Side-chain substitutions in a nanobody designed against a PadR-like regulator

The target is a transcription regulator of the PadR-like family from Methanomicrobia.

Target sequence: MQEDIDKWLKELKKGSTKLSILSLLRSGDKYGYELIHELEVRSGGIIIIKESNAYPALHTMEGDGLVESYWKETGEGIPPRKYYRITPRGREFLEGMIREWKRYVKAMDDIWGDGSGNK

Starting nanobody, numbered sequentially along the chain: QLQLVESGGGLVQAGGSMRLSCAASGTFSVDAMGWHRQAPGKQRELVARILKESIYYDDSVKGRFTISRDNTKNTVYLQMNSLKVEDTAVYYCAALVRIDEDGGTERYYWGQGTQVTVSS

Backbone model:
């Protein structure tokens, strides 16, 4: 029972990866592990993305023009780091996703309850 | 190769304080450092992790534990205050080395662990 609920939740969370990453990048450019760490910090440990999932998602979003990457010098004798930033197209996409997410949540509230007691 | 050397564990009474330290040695660039713990019969859990100035704390230790890092020595500290019997565990230092070639490779390095025992 709980294992099946966890599996269901994992599938639900897959759809929010772009939303989560773009939301974090809206507040400033970040490198890959910084995104993974900040997601865990900001969600209080609820949303965790493994590196094996995060980097392919970043690569896909870069190919779709939602983010772009660049190399930033990190200091004497330290290899440069690859940073990601949200593009203007990415910001527009994010706004659309937030709008549709809110509509979706409202629709689900209406389907399963005659007014939730929790707001 | 990266090696992690923990120190500072031991026995302490509830309400007491203890400071753990962990020095990373080697030629690798260490990105994030942190502490995990494993209580008897339980899974290892993340206690705190620091990356630059961004810090994660598990809810069970917020306000009582403080992680800090000496940027010049790749050394991480865990100041543990107001210790509870429930904090009894083996504490492991962890360091994450980021490999940038393809951006997808994780490499965790773990210390040997240090026992922290909190008696009532």
């Amino acid at each position: 029972m709980q294992e099946d609920i966890d599996k269901w939740l994992k599938e639900l969370k897959k759809g929010s990866t772009k939303l989560s990453i773009l939301s974090l990048l809206r507040s400033g450019d970040k490198y890959g592990y910084e995104l993974i760490h900040e997601l865990e910090v900001r969600s209080g440990g609820i949303i965790i993305i493994k590196e094996s999932n995060a980097y392919p998602a970043l690569h896909t979003m870069e190919g779709d023009g939602l983010v772009e990457s660049y190399w930033k010098e990190t200091g004497e004798g330290i290899p440069p780091r690859k940073y990601y930033r949200i593009t203007p197209r990415g910001r527009e996409f994010l706004e659309g996703m937030i709008r549709e997410w809110k509509r979706y949540v409202k629709a689900m509230d209406d389907i399963w309850g005659d007014g939730s007691g929790n707001k | 190769q990266l090696q992690l050397v923990e120190s500072g564990g031991g026995l302490v009474q509830a309400g007491g304080s203890m400071r753990l330290s962990c020095a990373a040695s080697g030629t690798f660039s260490v990105d994030a450092m942190g502490w995990h713990r494993q209580a008897p019969g339980k899974q290892r859990e993340l206690v705190a992790r620091i990356l630059k100035e961004s810090i994660y704390y598990d809810d069970s230790v917020k306000g009582r534990f403080t992680i800090s890092r000496d940027n010049t020595k790749n050394t991480v500290y865990l100041q543990m205050n107001s210790l509870k019997v429930e904090d009894t565990a083996v504490y492991y230092c962890a360091a994450l080395v980021r490999i940038d070639e393809d951006g997808g490779t994780e490499r965790y390095y773990w210390g040997q662990g240090t026992q922290v025992t909190v008696s009532s």

All structures here are predicted, and every binding outcome is computed from them rather than measured.

If glutamate 106 in the nanobody's CDR3 is changed to alanine, the binder is predicted to bind worse. Glu106 lies against target Glu51, an apparently awkward pairing of negative charges, yet the alanine variant cannot be placed on the target with confidence. The packing of the longer side chain may be worth more than the repulsion costs. The starting design remains the template, the best design so far, on which each substitution is made.

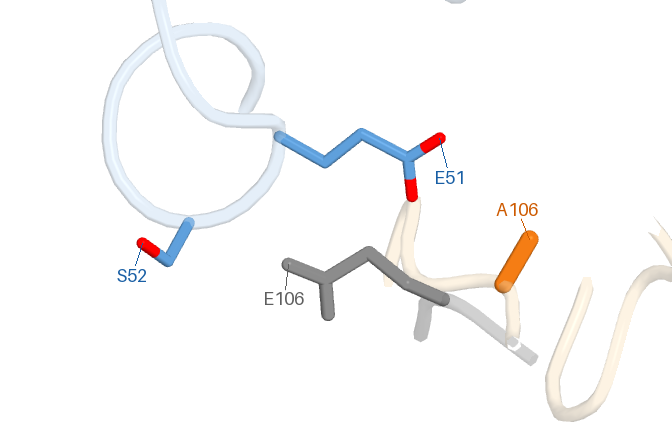
Glutamate 106 to alanine, overlaid on the template's pose, with the old side chain in gray, the new one in orange and target Glu51 and Ser52 in blue. These views use one predicted model apiece and draw its polar contacts as dashes; the text goes by what most predictions agree on, which may be fewer bonds.

Changing aspartate 31 to glycine, in CDR1, lowers predicted binding. Asp31 rests against target Tyr31 and forms a salt bridge with target Arg81. Glycine has no side chain to do either, which probably explains why the variant lacks a reliable binding arrangement. Aspartate is retained.

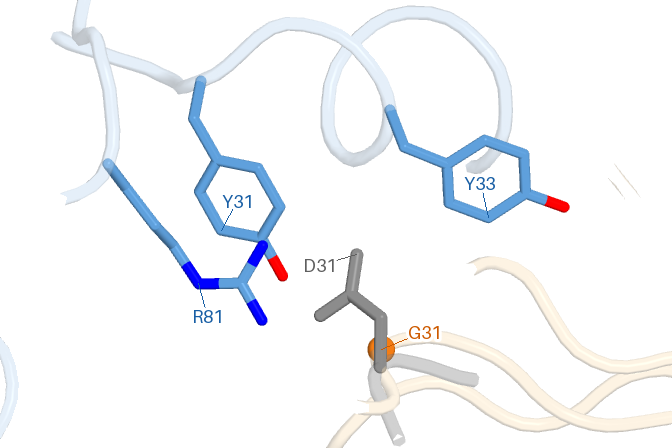
Aspartate 31 to glycine, with target Tyr31, Tyr33 and Arg81.

The modelled interaction benefits greatly from the substitution of arginine 98 to leucine in CDR3. Arg98 presses against target Arg81, bringing two positive charges together. Leucine keeps that contact without the charge and also meets target Tyr31, so the gain plausibly combines relief of repulsion with better nonpolar packing. Elsewhere, binder Ser29 now touches target Ile78, and binder Tyr108 gains a hydrogen bond to target Glu51. This variant becomes the template.

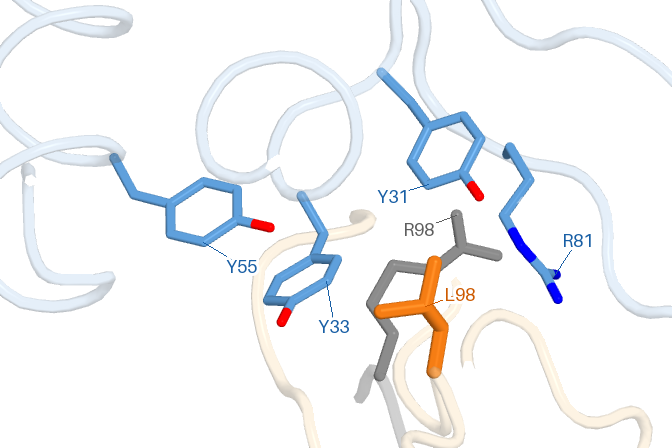
Arginine 98 to leucine, with target Tyr31, Tyr33, Tyr55 and Arg81.

If leucine 96 in CDR3 is changed to phenylalanine, the nanobody is expected to bind far worse. Leu96 sits against Tyr33 on a target helix, whereas the variant yields no dependable complex. Both side chains are hydrophobic, so the likelier difficulty is the size and rigidity of the ring. The template keeps leucine.

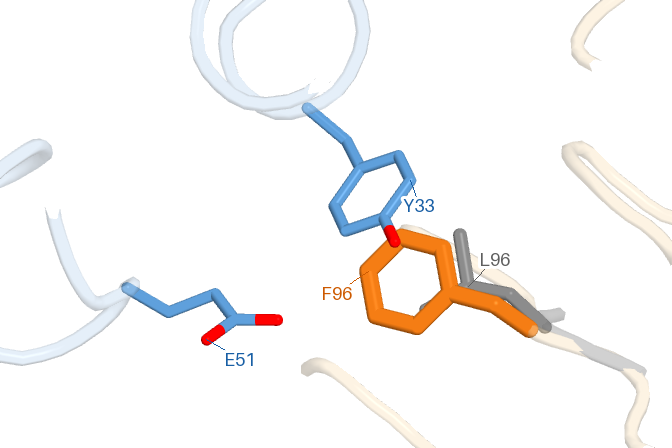
Leucine 96 to phenylalanine, overlaid on the template's pose beside target Tyr33 and Glu51.

Changing leucine 98 to tyrosine sharply lowers computed binding. Leucine fits against target Tyr31 and Arg81, but with tyrosine the nanobody's placement becomes uncertain. Although aromatic rings can stack with both kinds of residue, this site seems to suit a smaller aliphatic group, and Leu98 stays.

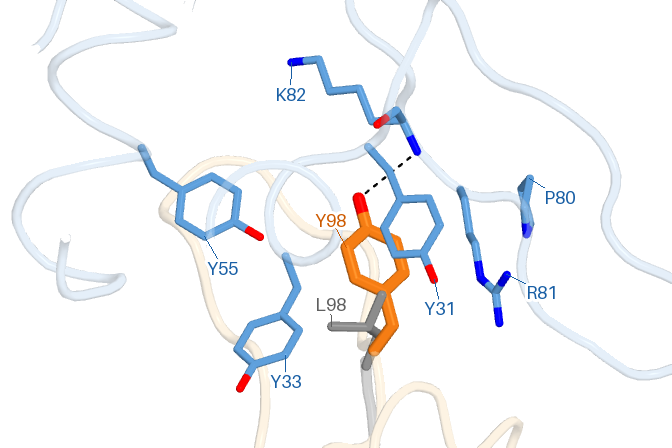
Leucine 98 to tyrosine, with target residues including Tyr31, Tyr33 and Arg81.

The predicted interaction suffers badly when leucine 51, in CDR2, is changed to asparagine. Leu51 covers a helical patch made of target Tyr33, Glu34 and His37, and no convincing fit emerges for the variant. Asparagine is similar in size, which suggests that the cost lies in burying a polar amide where hydrocarbon used to be. The substitution is set aside.

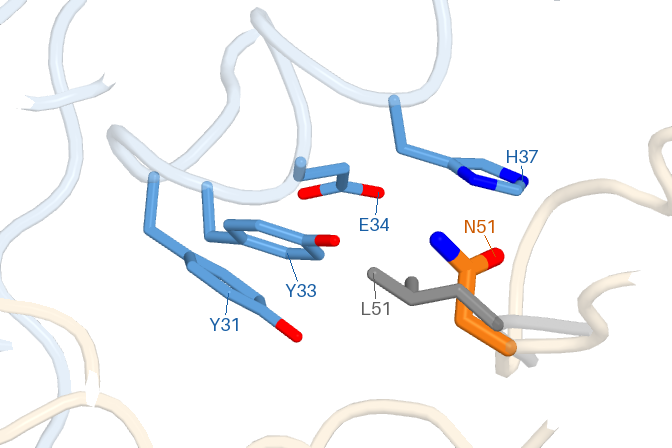
Leucine 51 to asparagine, overlaid on the template's pose beside target Tyr33, Glu34 and His37.

If arginine 49 in CDR2 is changed to histidine, predicted binding is far weaker. Arg49 hydrogen-bonds to target Tyr33 and His37, lies along that same histidine and forms a salt bridge with target Glu40. The variant has no well-defined position on the target. Being shorter and mostly neutral, histidine presumably cannot span this network, and arginine is kept.

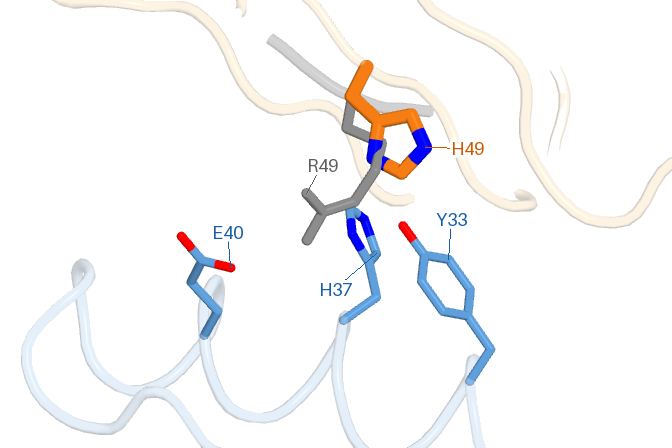
Arginine 49 to histidine, with target Tyr33, His37 and Glu40.

In CDR3, changing aspartate 102 to phenylalanine greatly reduces modelled binding. Asp102 only grazes target Trp71 and Lys82, yet the variant cannot be positioned reliably. Such light contacts do not explain so large a loss, though the ring may crowd the site or the acid may help shape the loop. The template is unchanged.

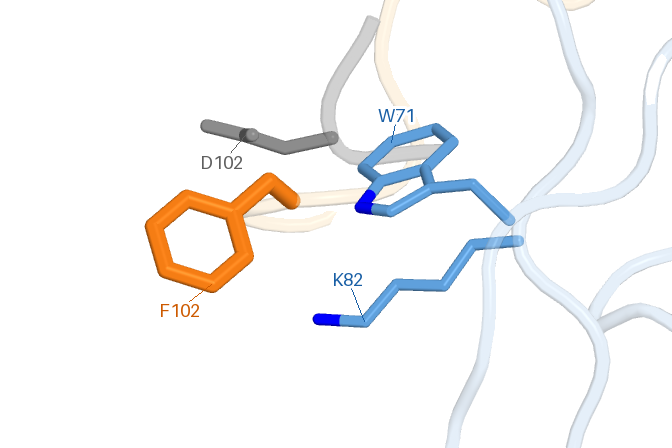
Aspartate 102 to phenylalanine, with target Trp71 and Lys82.

The interaction between the target and the arginine 49 to serine variant is predicted to suffer severely. Serine can form hydrogen bonds, but it is uncharged and probably too short to link target Tyr33, His37 and Glu40 as arginine does. As with histidine, no trustworthy complex results, suggesting that both reach and charge matter. Arg49 remains.

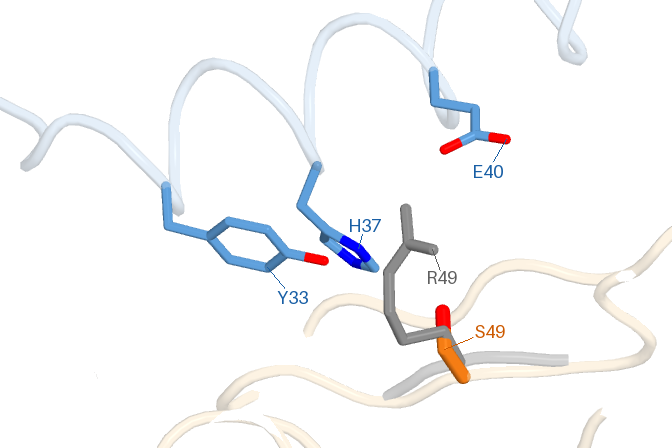
Arginine 49 to serine, overlaid on the template's pose beside target Tyr33, His37 and Glu40.

If leucine 51 is changed to tyrosine, the nanobody is expected to bind much less well. Leucine's fit against target Tyr33, Glu34 and His37 gives way to an uncertain arrangement. Tyrosine offers ample surface for packing, but its ring may be too large for the space beside the helix. Leucine is retained.

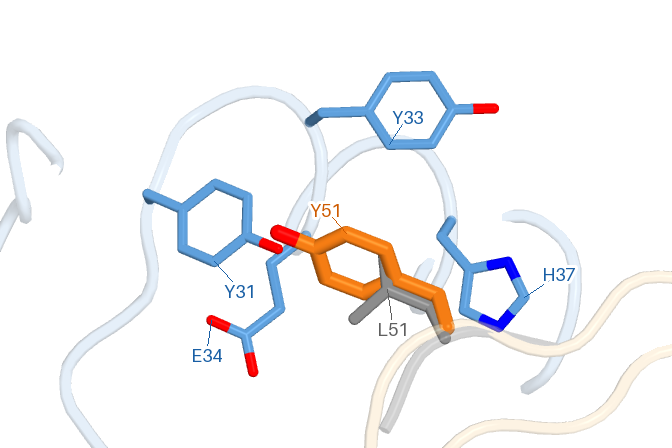
Leucine 51 to tyrosine, overlaid on the template's pose beside target Tyr33, Glu34 and His37.

Changing tyrosine 108 to methionine, in CDR3, keeps predicted binding about steady. The hydrogen bond to target Glu51 disappears and methionine finds no consistent partner, while binder Glu101 gains a contact with target Arg81. Either the hydrogen bond contributes little or the new contact offsets its loss. With no clear advantage, the substitution is not carried forward.

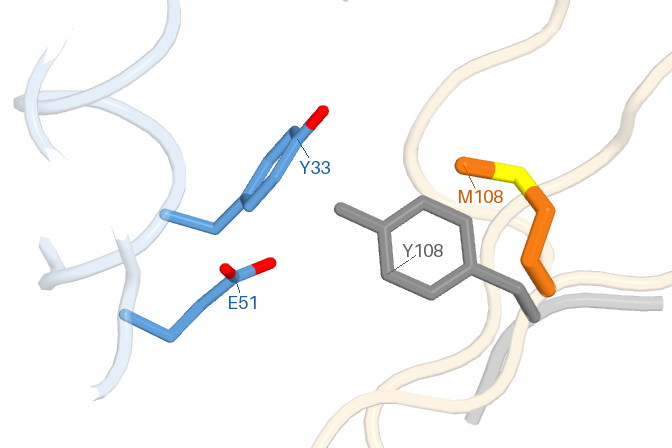
Tyrosine 108 to methionine, with target Tyr33 and Glu51.

The computed interaction suffers heavily on changing glutamate 106 to tyrosine. In the current template, Glu106 is still near target Glu51, but it also lies against target Tyr33 and Tyr55 and hydrogen-bonds to the latter. The variant settles into no clear orientation. Taken with the alanine result, this suggests that glutamate's length and hydrogen-bonding tip suit the site despite the neighbouring acid, and Glu106 stays.

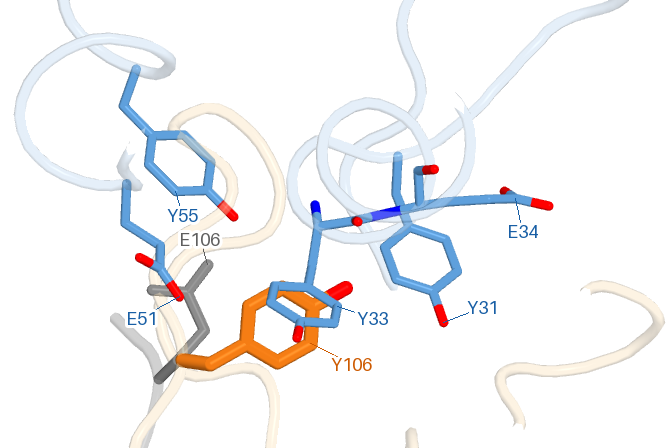
Glutamate 106 to tyrosine, overlaid on the template's pose beside target Tyr33, Glu51 and Tyr55.

If alanine 32 in CDR1 is changed to valine, the binder is predicted to bind worse. Alanine only brushes target Tyr33, whereas valine packs against it, and binder Leu98 now does too. However, binder Arg49 loses its hydrogen bond to that tyrosine, and binder Glu106 loses both its hydrogen bond and its packing with target Tyr55. The added bulk appears to buy local contact at the expense of its neighbours, and alanine is kept.

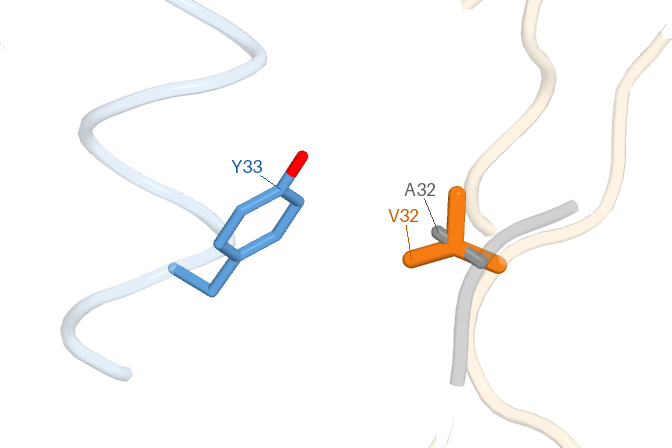
Alanine 32 to valine, with target Tyr33.

Changing aspartate 31 to methionine lowers expected binding steeply. In this template Asp31 hydrogen-bonds to target Tyr31 and pairs with the charge of target Arg81, while the variant's binding geometry is unresolved. Since neither glycine nor a long nonpolar chain stands in for it, the carboxylate is probably what counts. Asp31 remains in place.

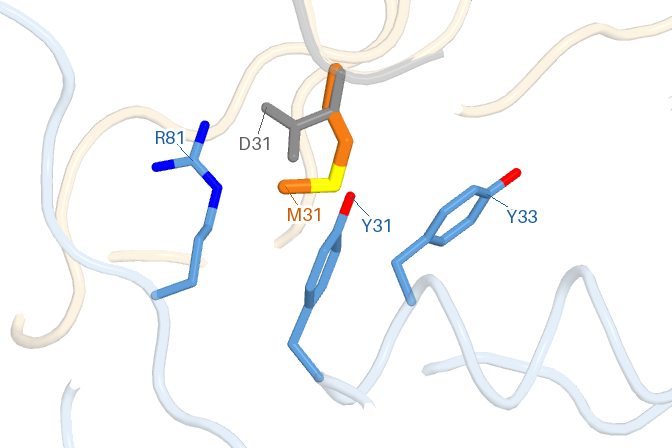
Aspartate 31 to methionine, overlaid on the template's pose beside target Tyr31, Tyr33 and Arg81.

The modelled interaction with the leucine 51 to threonine variant suffers greatly. No secure placement is found, and the shorter, polar, beta-branched side chain is unlikely to cover target Tyr33, Glu34 and His37 as leucine does. Together with asparagine and tyrosine, it points to a need for both nonpolar character and a particular size. The template keeps Leu51.

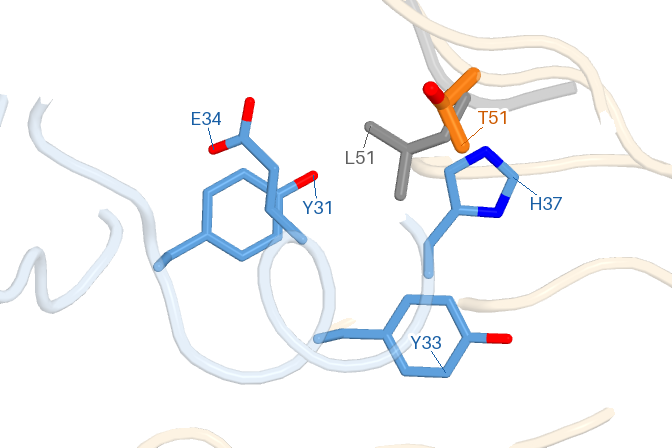
Leucine 51 to threonine, overlaid on the template's pose beside target Tyr33, Glu34 and His37.

If glutamate 101 in CDR3 is changed to tyrosine, the nanobody is predicted to bind about equally well. Glutamate makes only glancing contact with target Trp71 and Pro80, whereas tyrosine lies against both and against target Pro79. Aromatic rings generally pair well with tryptophan and proline, but here the extra contact brings no evident gain, and the variant is not adopted.

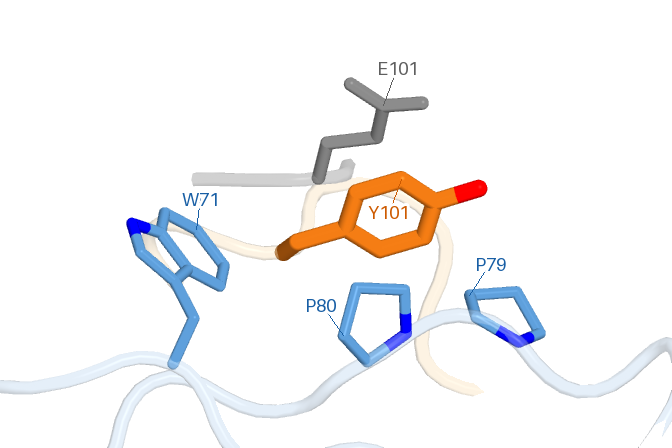
Glutamate 101 to tyrosine, with target Trp71, Pro79 and Pro80.

Changing leucine 98 to threonine causes a large fall in predicted binding. The complex can no longer be modelled with assurance, perhaps because threonine is too short and polar to replace leucine against target Tyr31 and Arg81. Avoiding a positive charge therefore seems insufficient without a nonpolar group of suitable shape. Leucine is retained.

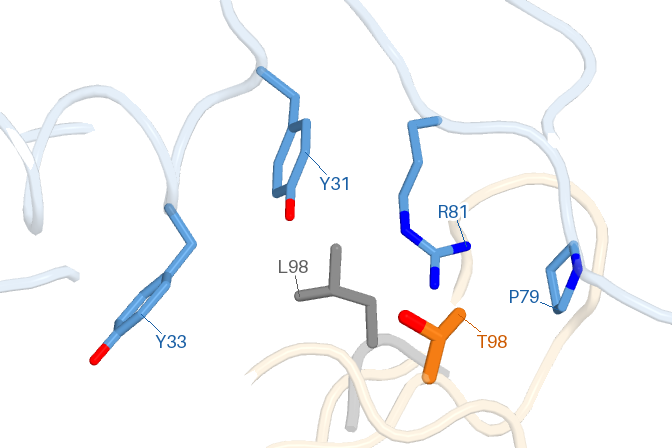
Leucine 98 to threonine, overlaid on the template's pose beside target Tyr31, Tyr33, Pro79 and Arg81.

The computed interaction benefits when glutamate 101 is changed to glycine. In place of glutamate's marginal contact with target Trp71 and Pro80, Gly101 forms a backbone-to-backbone hydrogen bond with Lys82 in a target strand. The backbone of binder Leu98 also gains a hydrogen bond to target Arg81, and binder Asp31 and Lys52 gain packing against target Tyr31 and Glu34, respectively. Glycine's small size and flexibility may let CDR3 approach the strand in a way that neither glutamate nor tyrosine allows. This variant becomes the template.

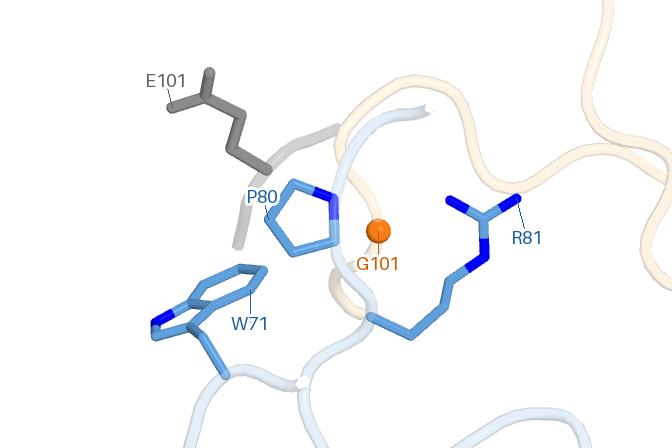
Glutamate 101 to glycine, with the earlier binder overlaid on the variant's pose beside target Trp71, Pro80 and Arg81.

If alanine 32 is changed to glycine in this new template, binding is predicted to be far worse. Ala32 has only slight contact with target Tyr33, which hardly accounts for the variant's lack of a credible fit. Glycine may loosen the backbone next to binder Asp31. Given the valine result, a methyl group seems to be about the size this position needs, and alanine stays.

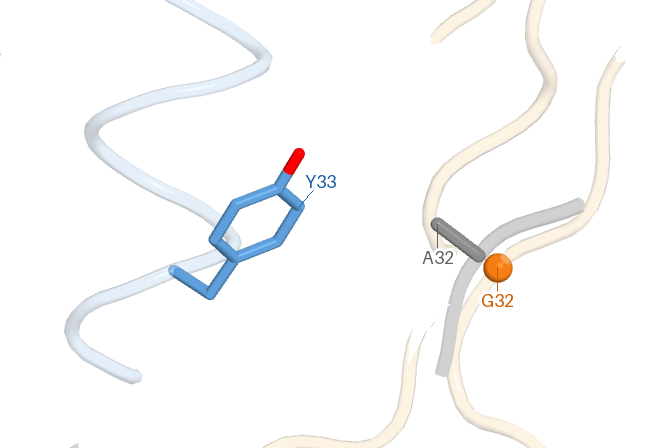
Alanine 32 to glycine, overlaid on the template's pose beside target Tyr33.

The best design of the series carries two substitutions, arginine 98 to leucine and glutamate 101 to glycine. Its predicted binding is far better than that of the starting nanobody, and its interface is modelled with moderate confidence.

Final nanobody: QLQLVESGGGLVQAGGSMRLSCAASGTFSVDAMGWHRQAPGKQRELVARILKESIYYDDSVKGRFTISRDNTKNTVYLQMNSLKVEDTAVYYCAALVLIDGDGGTERYYWGQGTQVTVSS

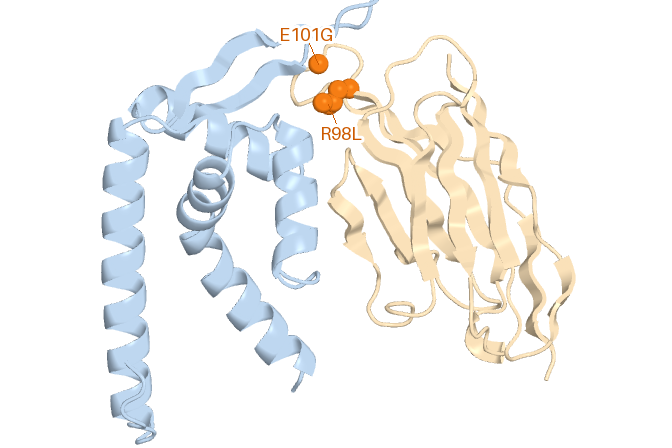
The final complex, with the target in pale blue, the binder in pale orange and the positions that differ from the start as orange spheres.

Against the target's helical face, the predictions favor medium-sized aliphatic side chains beside a long, positively charged one. Binder Leu51 covers target Tyr33, Glu34 and His37, binder Leu96 also meets Tyr33, and binder Arg49 links Tyr33 and His37 with Glu40. Alanine is preferred nearby at binder position 32. Binder Lys52, Ser54 and Tyr56 add contacts along this face, although no variant tests them.

Around target Arg81, the predictions favor aspartate at binder position 31 for a salt bridge and leucine at 98 for uncharged packing. Glycine at 101 pairs with the backbone of target Lys82, and aspartate at 102 rests against that lysine and target Trp71 in the final model. Glutamate is preferred at 106, where it hydrogen-bonds to target Tyr55 despite the nearby Glu51, while position 108 tolerates methionine as well as tyrosine.

The predictions disfavor a positive charge facing target Arg81, shorter side chains at binder position 49, loss of the acids at 31, 102 or 106, and small polar residues at 51 or 98. They also disfavor the aromatic rings tried at 51, 96, 98, 102 and 106. On this surface, matched size and charge appear to count for more than added bulk.